# Antibody variants against phosphoribosylglycinamide formyltransferase

The binder, an antibody Fv, covered two helical stretches and their adjoining loops on phosphoribosylglycinamide formyltransferase from the Terrabacteria group. This surface was rich in acidic side chains, interspersed with hydrophobic and basic ones.

Target: MTPEETAVLDRLRAVCLALPEVEERESHGEPTWFIRGKRTLAMFSSHHHGKRLGFWCPAPEGVQELRMEQDPDVFYRPPYVGVHGWLGVNLDAGPDWEDVEEIVRDAYLKVAPKTLAARLA

Starting design: VH: QVQLQQSGPRLVRPSQTLSLTCAISGDSVTKSGVAWSWIRQSPSRGLEWLGRTRYNKEWKNEYAVSVKSRITVNPDTSRNQFTLQLNSVTPEDTALYYCARQRGWSVSYRFAYWGQGTLVTVSS VL: QSALTQPASVSGSPGQSITISCTGTSSDVVSPDLVTWYQQHPDKAPKVLLYYVYFRPSGVSSRFSGSKSGNTASLTISGLQAEDQADYHCSSPLRGRRYVFGGGTKLTVL

Here is the predicted structure of the unmutated complex.
């Protein structure tokens, strides 16, 4: 990984690990964050193999389409999981990390058990 | 500190063009990941989003359907500001006009920074 | 006429809890998750209270909380205080890169 990719990864890692009971492990060759070791919160996407620098995460029904329409340079339909409504987030343009935190928290609220989700409220 | 300062006329005759300016300090009109919007408020219609301009490699504009045929939002990078032009006004365009900055890459168009507001009366 | 419907007014006494609803009435409104709530005192610009259902910007009291059900996002104010008397607006993006505010709700305290 380039120094630029490592800096983005470290920042995203901090965002994800700040959430309750999130842990990191490798999945499909990329750093990936899980809630209680089971539910995927986010998956890092590096430039390798034609991927865009950023991450993939779950999103509420219909939100993938809306975000892609509003900001197609930032949001995309990722391969493999995109058919299930996951959102791809392109971070190459130097993101507002408060917005990244919001996207990751929304993913968390989408997939976390209700008792964990309530701790964010 | 981002601050938005509005200026422009407070009285406009029917059929003329309403023009307002929003000067930006503490930020750049070309800042990546933000949008610059105009919103108006009247007792009969409440808050109405009118449109925005944003820069991402090029300028992109979006407008509300209700005003799309009459509105233009223009950036001015040399003065670090953006403007509203609303053509062919009628008394129904009388409202308190705000400029606002949309936050980041958010799709919500969340508006945390607002200008002070300019009450514009359209009357003969 | 707005794609977001709010009650025109609500009232409550100090110390009570009140809830204001914001319901999407058009297929162009994708999800209550994207509703943003604003508080507006007389002669002031709106101020963000909540976004993404539960999230409060820094400086917003925890007495303001959010929920969702179906096509409805809701704002709840607990421990109602006199300074909560204001107008409350919801907003949402729409399909086609457009945006809308609800009609607004006037909250009267006492």
């Amino acid at each position: 990984m380039t120094p630029e990719e490592t800096a983005v990864l470290d920042r995203l890692r901090a965002v994800c690990l700040a959430l309750p009971e999130v842990e990191e492990r490798e999945s499909h060759g990329e750093p990936t964050w899980f809630i209680r070791g089971k539910r995927t919160l986010a998956m890092f996407s590096s430039h390798h193999h034609g991927k865009r620098l950023g991450f993939w995460c779950p999103a509420p029904e219909g939100v993938q389409e809306l975000r892609m329409e509003q900001d197609p340079d930032v949001f995309y339909r990722p391969p493999y999981v995109g058919v299930h409504g996951w959102l791809g987030v392109n971070l190459d343009a130097g993101p507002d990390w408060e917005d990244v935190e919001e996207i990751v928290r929304d993913a968390y609220l989408k997939v976390a058990p209700k008792t964990l989700a309530a701790r964010l409220a | 500190q981002v601050q938005l300062q509005q200026s422009g006329p407070r009285l406009v005759r029917p059929s003329q063009t309403l023009s307002l300016t929003c000067a930006i300090s503490g930020d750049s009109v070309t800042k990546s990941g933000v949008a610059w919007s105009w919103i108006r408020q009247s007792p009969s219609r409440g808050l109405e989003w009118l449109g925005r301009t944003r820069y991402n490699k090029e300028w992109k504009n979006e407008y509300a359907v209700s005003v799309k045929s009459r509105i233009t939002v223009n950036p001015d990078t040399s003065r670090n500001q953006f403007t509203l032009q609303l053509n062919s006004v009628t008394p129904e365009d009388t409202a308190l006009y705000y400029c606002a900055r949309q936050r980041g890459w958010s799709v919500s168009y969340r508006f945390a920074y607002w200008g002070q507001g300019t009450l514009v009366t359209v009357s003969s | 006429q707005s794609a977001l419907t709010q009650p025109a007014s609500v009232s409550g006494s100090p110390g009570q809890s009140i809830t204001i609803s914001c319901t999407g009435t058009s297929s162009d409104v994708v999800s209550p998750d994207l509703v943003t709530w604003y508080q507006q005192h007389p002669d002031k610009a709106p101020k963000v209270l909540l976004y993404y259902v539960y999230f409060r910007p820094s400086g917003v009291s925890s007495r303001f909380s959010g929920s969702k059900s179906g096509n409805t996002a809701s704002l709840t104010i607990s421990g109602l205080q006199a300074e909560d008397q204001a107008d409350y607006h919801c907003s949402s993006p729409l399909r086609g890169r457009r945006y809308v505010f609800g009609g607004g709700t006037k909250l009267t305290v006492l």

All structures and binding effects described here, however plausible, were computed rather than measured. Binder residues carry the prefix H: (heavy chain) or L: (light chain), and target residues carry none. Numbering is sequential along each chain and follows no antibody scheme. Each variant was made from, and compared with, the best design up to that point, called the incumbent.

## L:Ser31 to Lys

This CDR-L1 mutation was strongly disfavored by the calculation. The serine had made no persistent contact with the target, and the lysine variant could not be placed reliably, so the contacts offered no explanation.

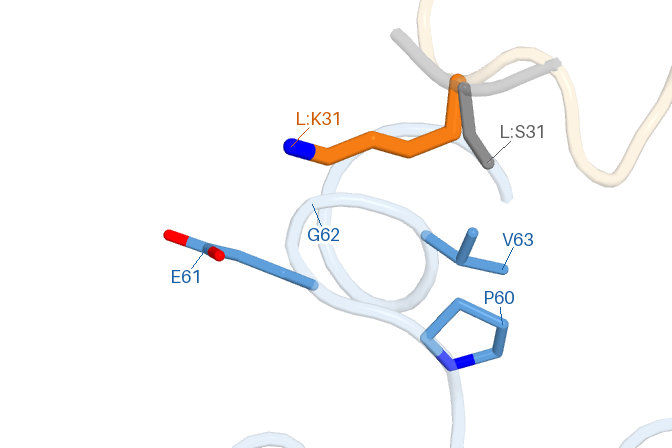
L:Ser31 to Lys, overlaid on the earlier pose near Pro60, Glu61 and Val63, with the old side chain gray, the new one orange and target residues blue. The close-ups each come from a single predicted structure, whose polar contacts are dashed; the text follows the consensus of the predictions, so the two can differ.

## H:Ser32 to Met and L:Pro93 to Ile

The pair was predicted to be harmful. The methionine grazed Val74, Ala93 and Asp96, where serine had lacked a steady partner, and isoleucine packed against Leu66, which proline had only brushed. However, L:Val30 left Leu66 and L:Gly96 lost its backbone hydrogen bond to Glu69, suggesting that the added bulk displaced existing interactions.

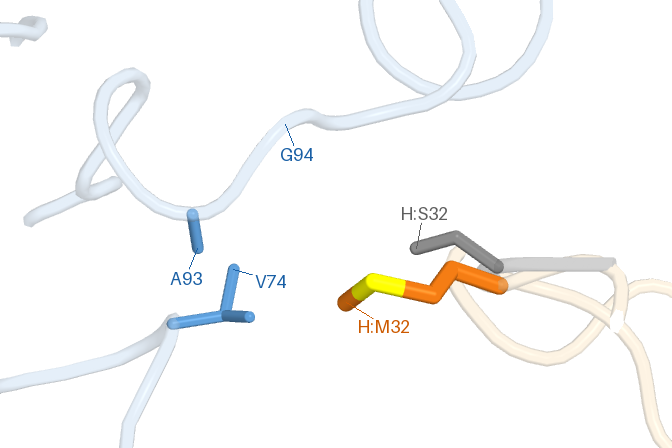
H:Ser32 to Met near Val74, Ala93 and Gly94, with the old binder overlaid on the new pose.

## H:Ser106 to Arg and L:Pro93 to Arg

Together, these mutations were predicted to destabilize the complex severely. The serine had lightly touched Glu102, and the proline Leu66. No dependable pose emerged for the variant; either site may have lacked room for arginine.

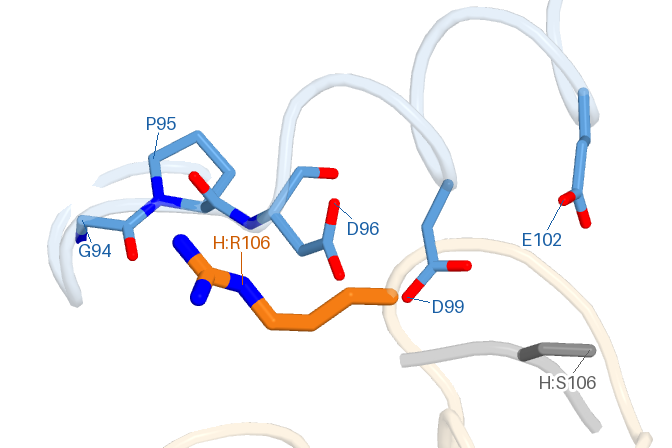
H:Ser106 to Arg, overlaid on the earlier pose near Asp96, Asp99 and Glu102.

## H:Gly104 to Pro and L:Arg95 to Asp

The calculation disfavored this combination. The salt bridge from L:Arg95 to Glu65 disappeared, leaving aspartate marginally in contact with Leu66 and Glu69, while the new proline just reached Gln70. The pose shifted, and the backbone hydrogen bond of L:Gly96 moved from Glu69 to Gln70. Reversing a charge beside glutamates was a plausible cost, though it was not tested alone.

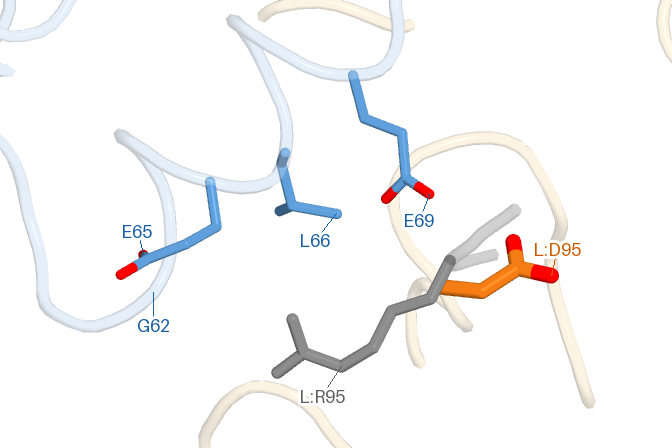
L:Arg95 to Asp, shown with Glu65, Leu66 and Glu69.

## H:Gly104 to Ile

Isoleucine here was predicted to stabilize the complex, and the variant became the incumbent. Glycine had made no lasting contact, whereas isoleucine grazed Asp71. Neighboring H:Trp105 gained packing against Asp71 and L:Tyr54 against Lys114, while L:Asp33 left Pro60. Replacing flexible glycine with a branched residue may have steadied CDR-H3 in a useful shape.

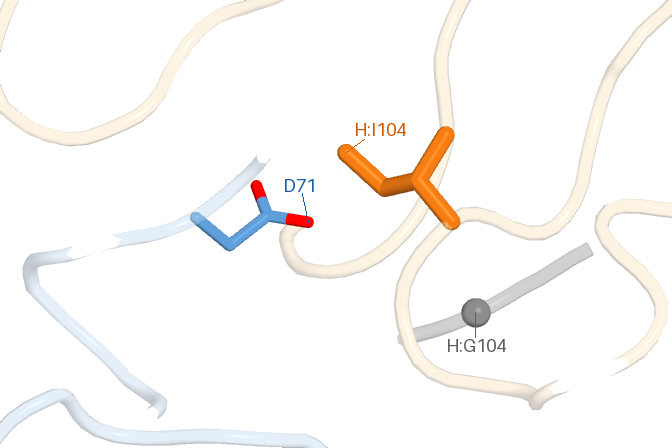
H:Gly104 to Ile beside Asp71, with the old binder overlaid on the new pose.

## H:Gly33 to Lys

A harmful effect was predicted for this mutation. Glycine had skimmed Asp99, and lysine instead lay against Asp96. H:Lys31 lost its salt bridge to that aspartate, and the recently gained packing of H:Trp105 and L:Tyr54 vanished. The two lysines may have competed for the same carboxylate.

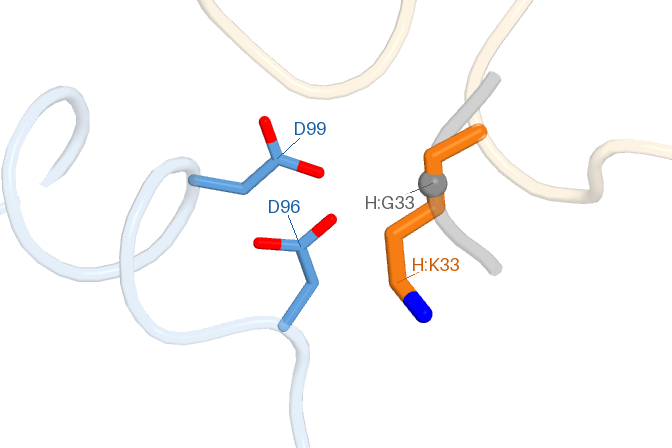
H:Gly33 to Lys, shown with Asp96 and Asp99.

## L:Gly96 to Leu

Leucine was disfavored by the calculation. It kept the glycine's backbone hydrogen bond to Glu69, and L:Arg95 gained a salt bridge to that residue. In the heavy chain, however, H:Lys31 lost its bridge to Asp96 and H:Trp105 its packing on Asp71. The side chain thus added no contact of its own and may have disturbed the wider fit.

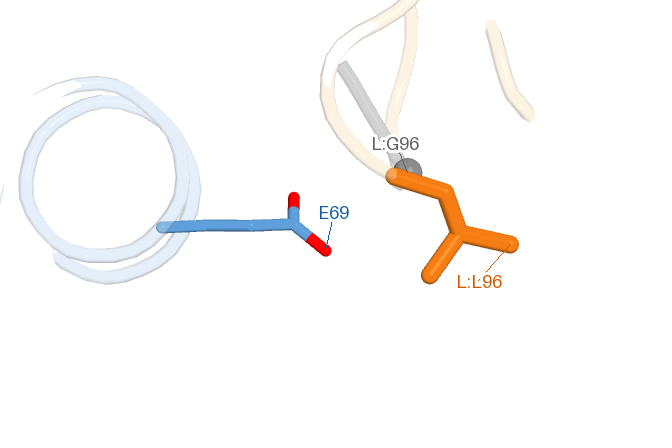
L:Gly96 to Leu beside Glu69.

## L:Arg97 to Asn

This mutation was predicted to be helpful and was carried forward. Arginine had rested against Glu69 and Gln70, which the shorter asparagine scarcely reached, and L:Tyr54 lost its packing on Lys114. These changes did not account for the improvement.

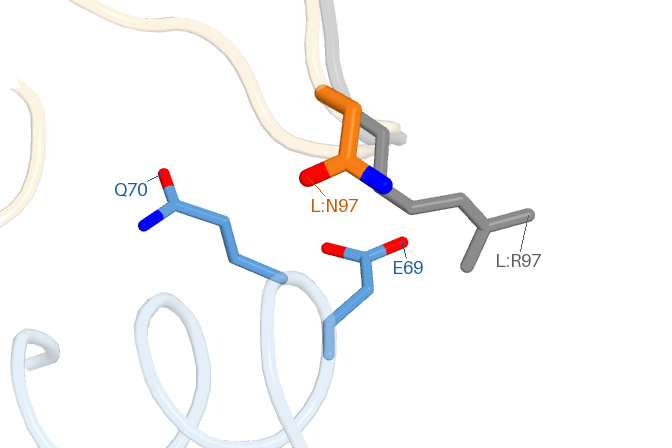
L:Arg97 to Asn, shown with Glu69 and Gln70.

## H:Asn56 to Gln and H:Ile104 to Ala

The double mutation was predicted to destabilize the complex. Asparagine had hydrogen-bonded to Asp71 and Asp73, but the longer glutamine merely brushed Asp71. In the incumbent, isoleucine packed against Gln70 and bonded to it through the backbone; alanine retained only a faint contact. H:Tyr109 also lost its hydrogen bond to Arg67. Either mutation could have been responsible, and new bonds elsewhere to Arg67 and Gln70 apparently did not compensate.

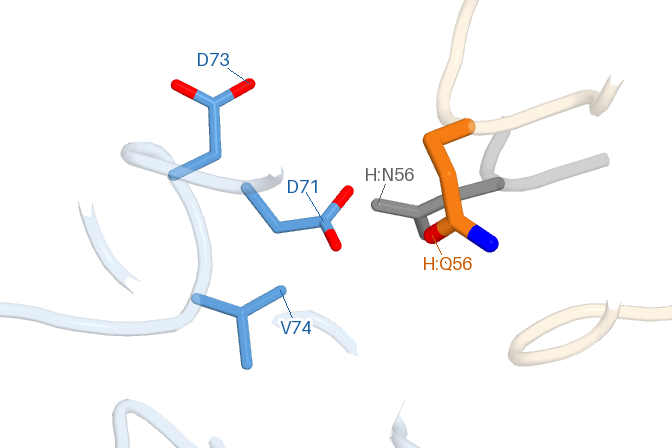
H:Asn56 to Gln, shown with Asp71, Asp73 and Val74.

## H:Arg54 to His

The calculation strongly disfavored histidine. Arginine had formed a hydrogen bond to the Gln70 backbone and a salt bridge with Asp71, whereas histidine, shorter and mostly uncharged, held no stable contact. H:Lys60 and H:Trp105 also lost polar interactions with Asp71, as did H:Asn56 with Asp73. The arginine therefore appeared to anchor a network around this acidic loop.

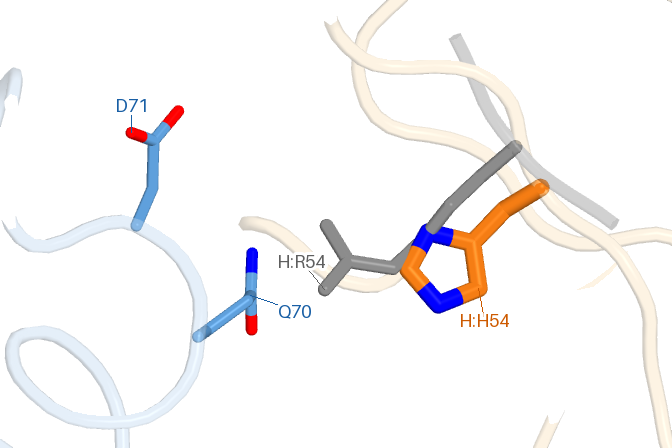
H:Arg54 to His beside Gln70 and Asp71.

## H:Trp105 to Lys and L:Ser58 to Asp

This variant was predicted to be very harmful. Tryptophan had hydrogen-bonded to Asp71 and packed against Asp71, Val74, Phe75, Pro95 and Asp99. Lysine kept only the Asp99 packing, and the salt bridges from H:Arg54 and H:Lys60 to Asp71 broke. Neither L:Ser58 nor its replacement engaged the target, so loss of the broad indole ring was the likelier cause, although it was not isolated.

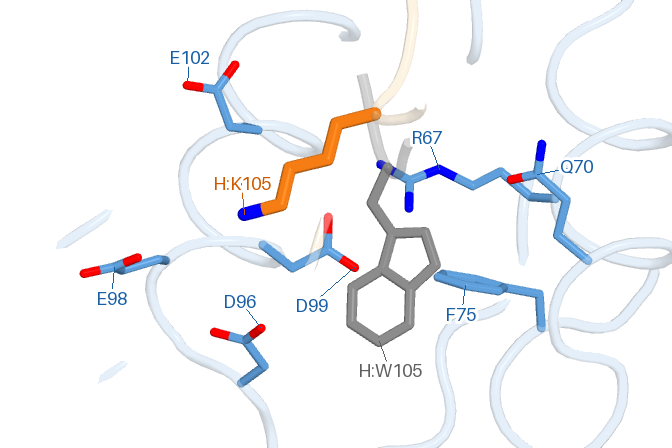
H:Trp105 to Lys, with surrounding target residues including Phe75, Asp96 and Asp99.

## H:Ser32 to Thr and L:Tyr54 to Asp

The calculation favored this pair, and both mutations entered the incumbent. Threonine preserved the hydrogen bond to Asp99 that serine was by then making. L:Asp54 exchanged the tyrosine's hydrogen bond to the Leu109 backbone for a salt bridge with Lys114, and H:Tyr109 gained a hydrogen bond to Gln70. Matching the charge of this basic edge may have helped, but the two contributions could not be separated.

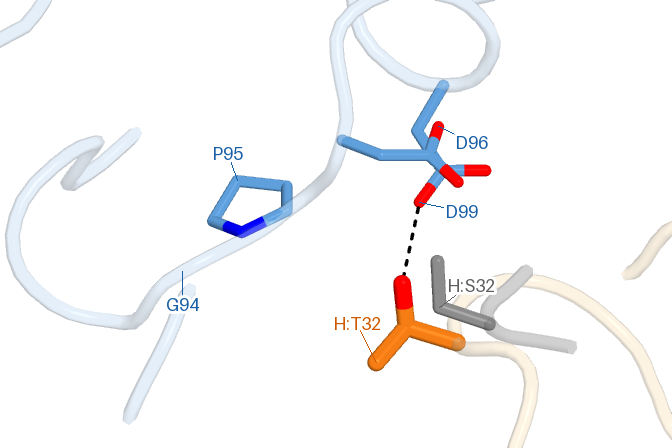
H:Ser32 to Thr, shown with Pro95, Asp96 and Asp99.

## H:Arg110 to Tyr

Tyrosine was predicted to be harmless, with no clear benefit, and was not retained. The arginine's salt bridge to Glu102 was lost, tyrosine found no regular partner, and H:Arg103 lost its bridges to Glu98 and Asp99. New contacts from H:Ser106 to Asp106, L:Ser31 to Glu61 and L:Phe55 to Ala117 may have offset these losses.

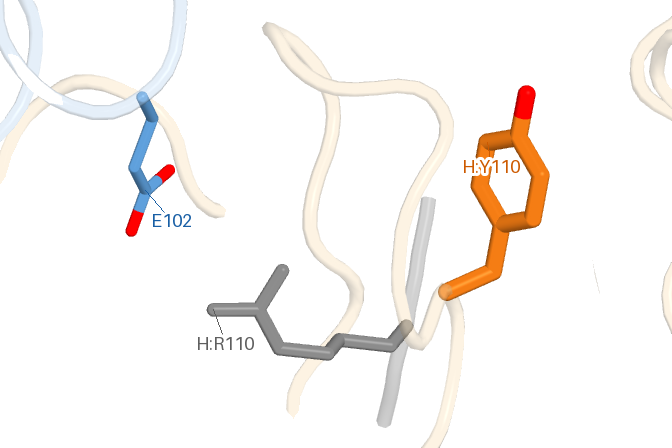
H:Arg110 to Tyr beside Glu102.

## H:Val107 to Ile and L:Tyr52 to Ser

These mutations were jointly disfavored by the calculation. Isoleucine reproduced the valine's packing on Pro60 and Asp106 and its backbone hydrogen bond to Asp106. Tyrosine had spanned Pro60, Leu109 and Lys110, whereas serine reached only Leu109. The missing ring offered the simplest explanation, though other contacts also changed, including loss of the bond from H:Asn56 to Asp73.

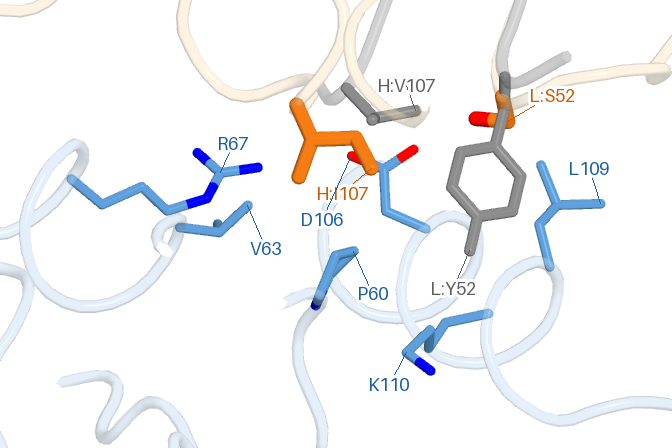
H:Val107 to Ile and L:Tyr52 to Ser, shown with Pro60, Asp106, Leu109 and Lys110.

## H:Thr32 to Arg and H:Asn56 to Ser

The predicted effect was roughly neutral, and the incumbent stood. Arginine traded the threonine's hydrogen bond to Asp99 for a salt bridge with Asp73 and a hydrogen bond to the Ala93 backbone. Serine kept the asparagine's bond to Asp71 but not that to Asp73. The arginine may have compensated by taking over this aspartate.

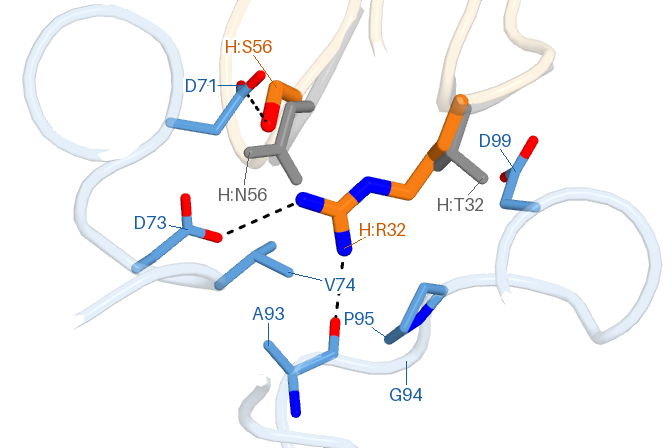
H:Thr32 to Arg and H:Asn56 to Ser, shown with Asp71, Asp73, Ala93 and Asp99.

## H:Val107 to Arg and L:Leu94 to Trp

This combination was predicted to destabilize the complex. Arginine kept the backbone bond to Asp106 but exchanged the valine's packing on Pro60 and Asp106 for packing and a salt bridge with Glu102. Tryptophan, like leucine, hardly touched Leu66. H:Thr32, H:Tyr109 and L:Tyr52 lost contacts with Asp99, Gln70 and Lys110, respectively, suggesting that the new charge pair came at the expense of fit.

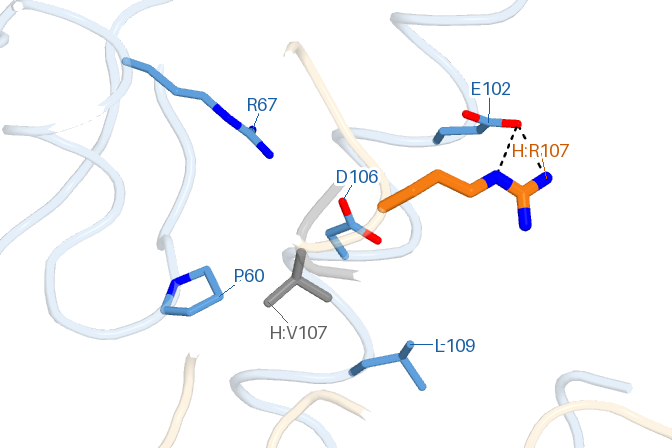
H:Val107 to Arg, shown with Pro60, Glu102 and Asp106.

## The resulting design and the target's preferences

The best design combined H:Ser32 to Thr, H:Gly104 to Ile, L:Tyr54 to Asp and L:Arg97 to Asn. The calculation strongly favored it over the starting design, and its interface was modelled with confidence.

Final design: VH: QVQLQQSGPRLVRPSQTLSLTCAISGDSVTKTGVAWSWIRQSPSRGLEWLGRTRYNKEWKNEYAVSVKSRITVNPDTSRNQFTLQLNSVTPEDTALYYCARQRIWSVSYRFAYWGQGTLVTVSS VL: QSALTQPASVSGSPGQSITISCTGTSSDVVSPDLVTWYQQHPDKAPKVLLYYVDFRPSGVSSRFSGSKSGNTASLTISGLQAEDQADYHCSSPLRGNRYVFGGGTKLTVL

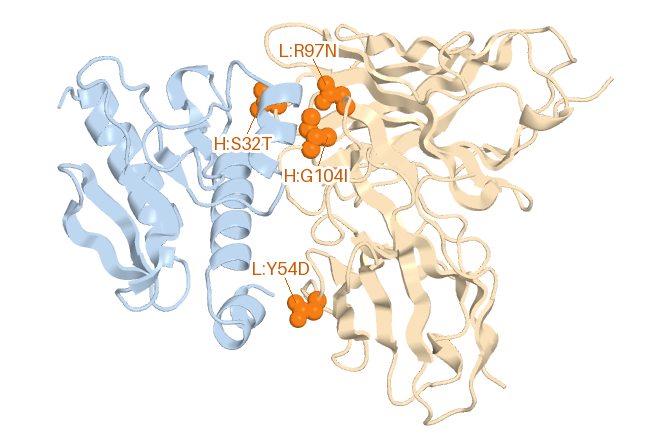
The whole final complex, with the target pale blue, the binder pale orange and side chains that differ from the start as orange spheres.

The predictions favored a binder built around the target segment from Gln70 to Phe75. This called for the long, positive side chain of H:Arg54 at Gln70 and Asp71, probably supported by the large aromatic ring of H:Trp105 and a hydrogen-bond donor such as H:Asn56. Branched, hydrophobic H:Ile104 was preferred to glycine, and small, neutral L:Asn97 to arginine. Evidence from paired mutations pointed less firmly to compact H:Val107 and aromatic L:Tyr52 against Pro60, and to acidic L:Asp54 opposite Lys114.

Despite the acidic surface, the predictions did not generally reward added positive charge, and the salt bridge from H:Arg110 appeared replaceable. They argued against lysine in place of L:Ser31 or H:Gly33 and leucine in place of L:Gly96. More tentatively, they also disfavored enlarging L:Pro93 or reversing the charge of L:Arg95.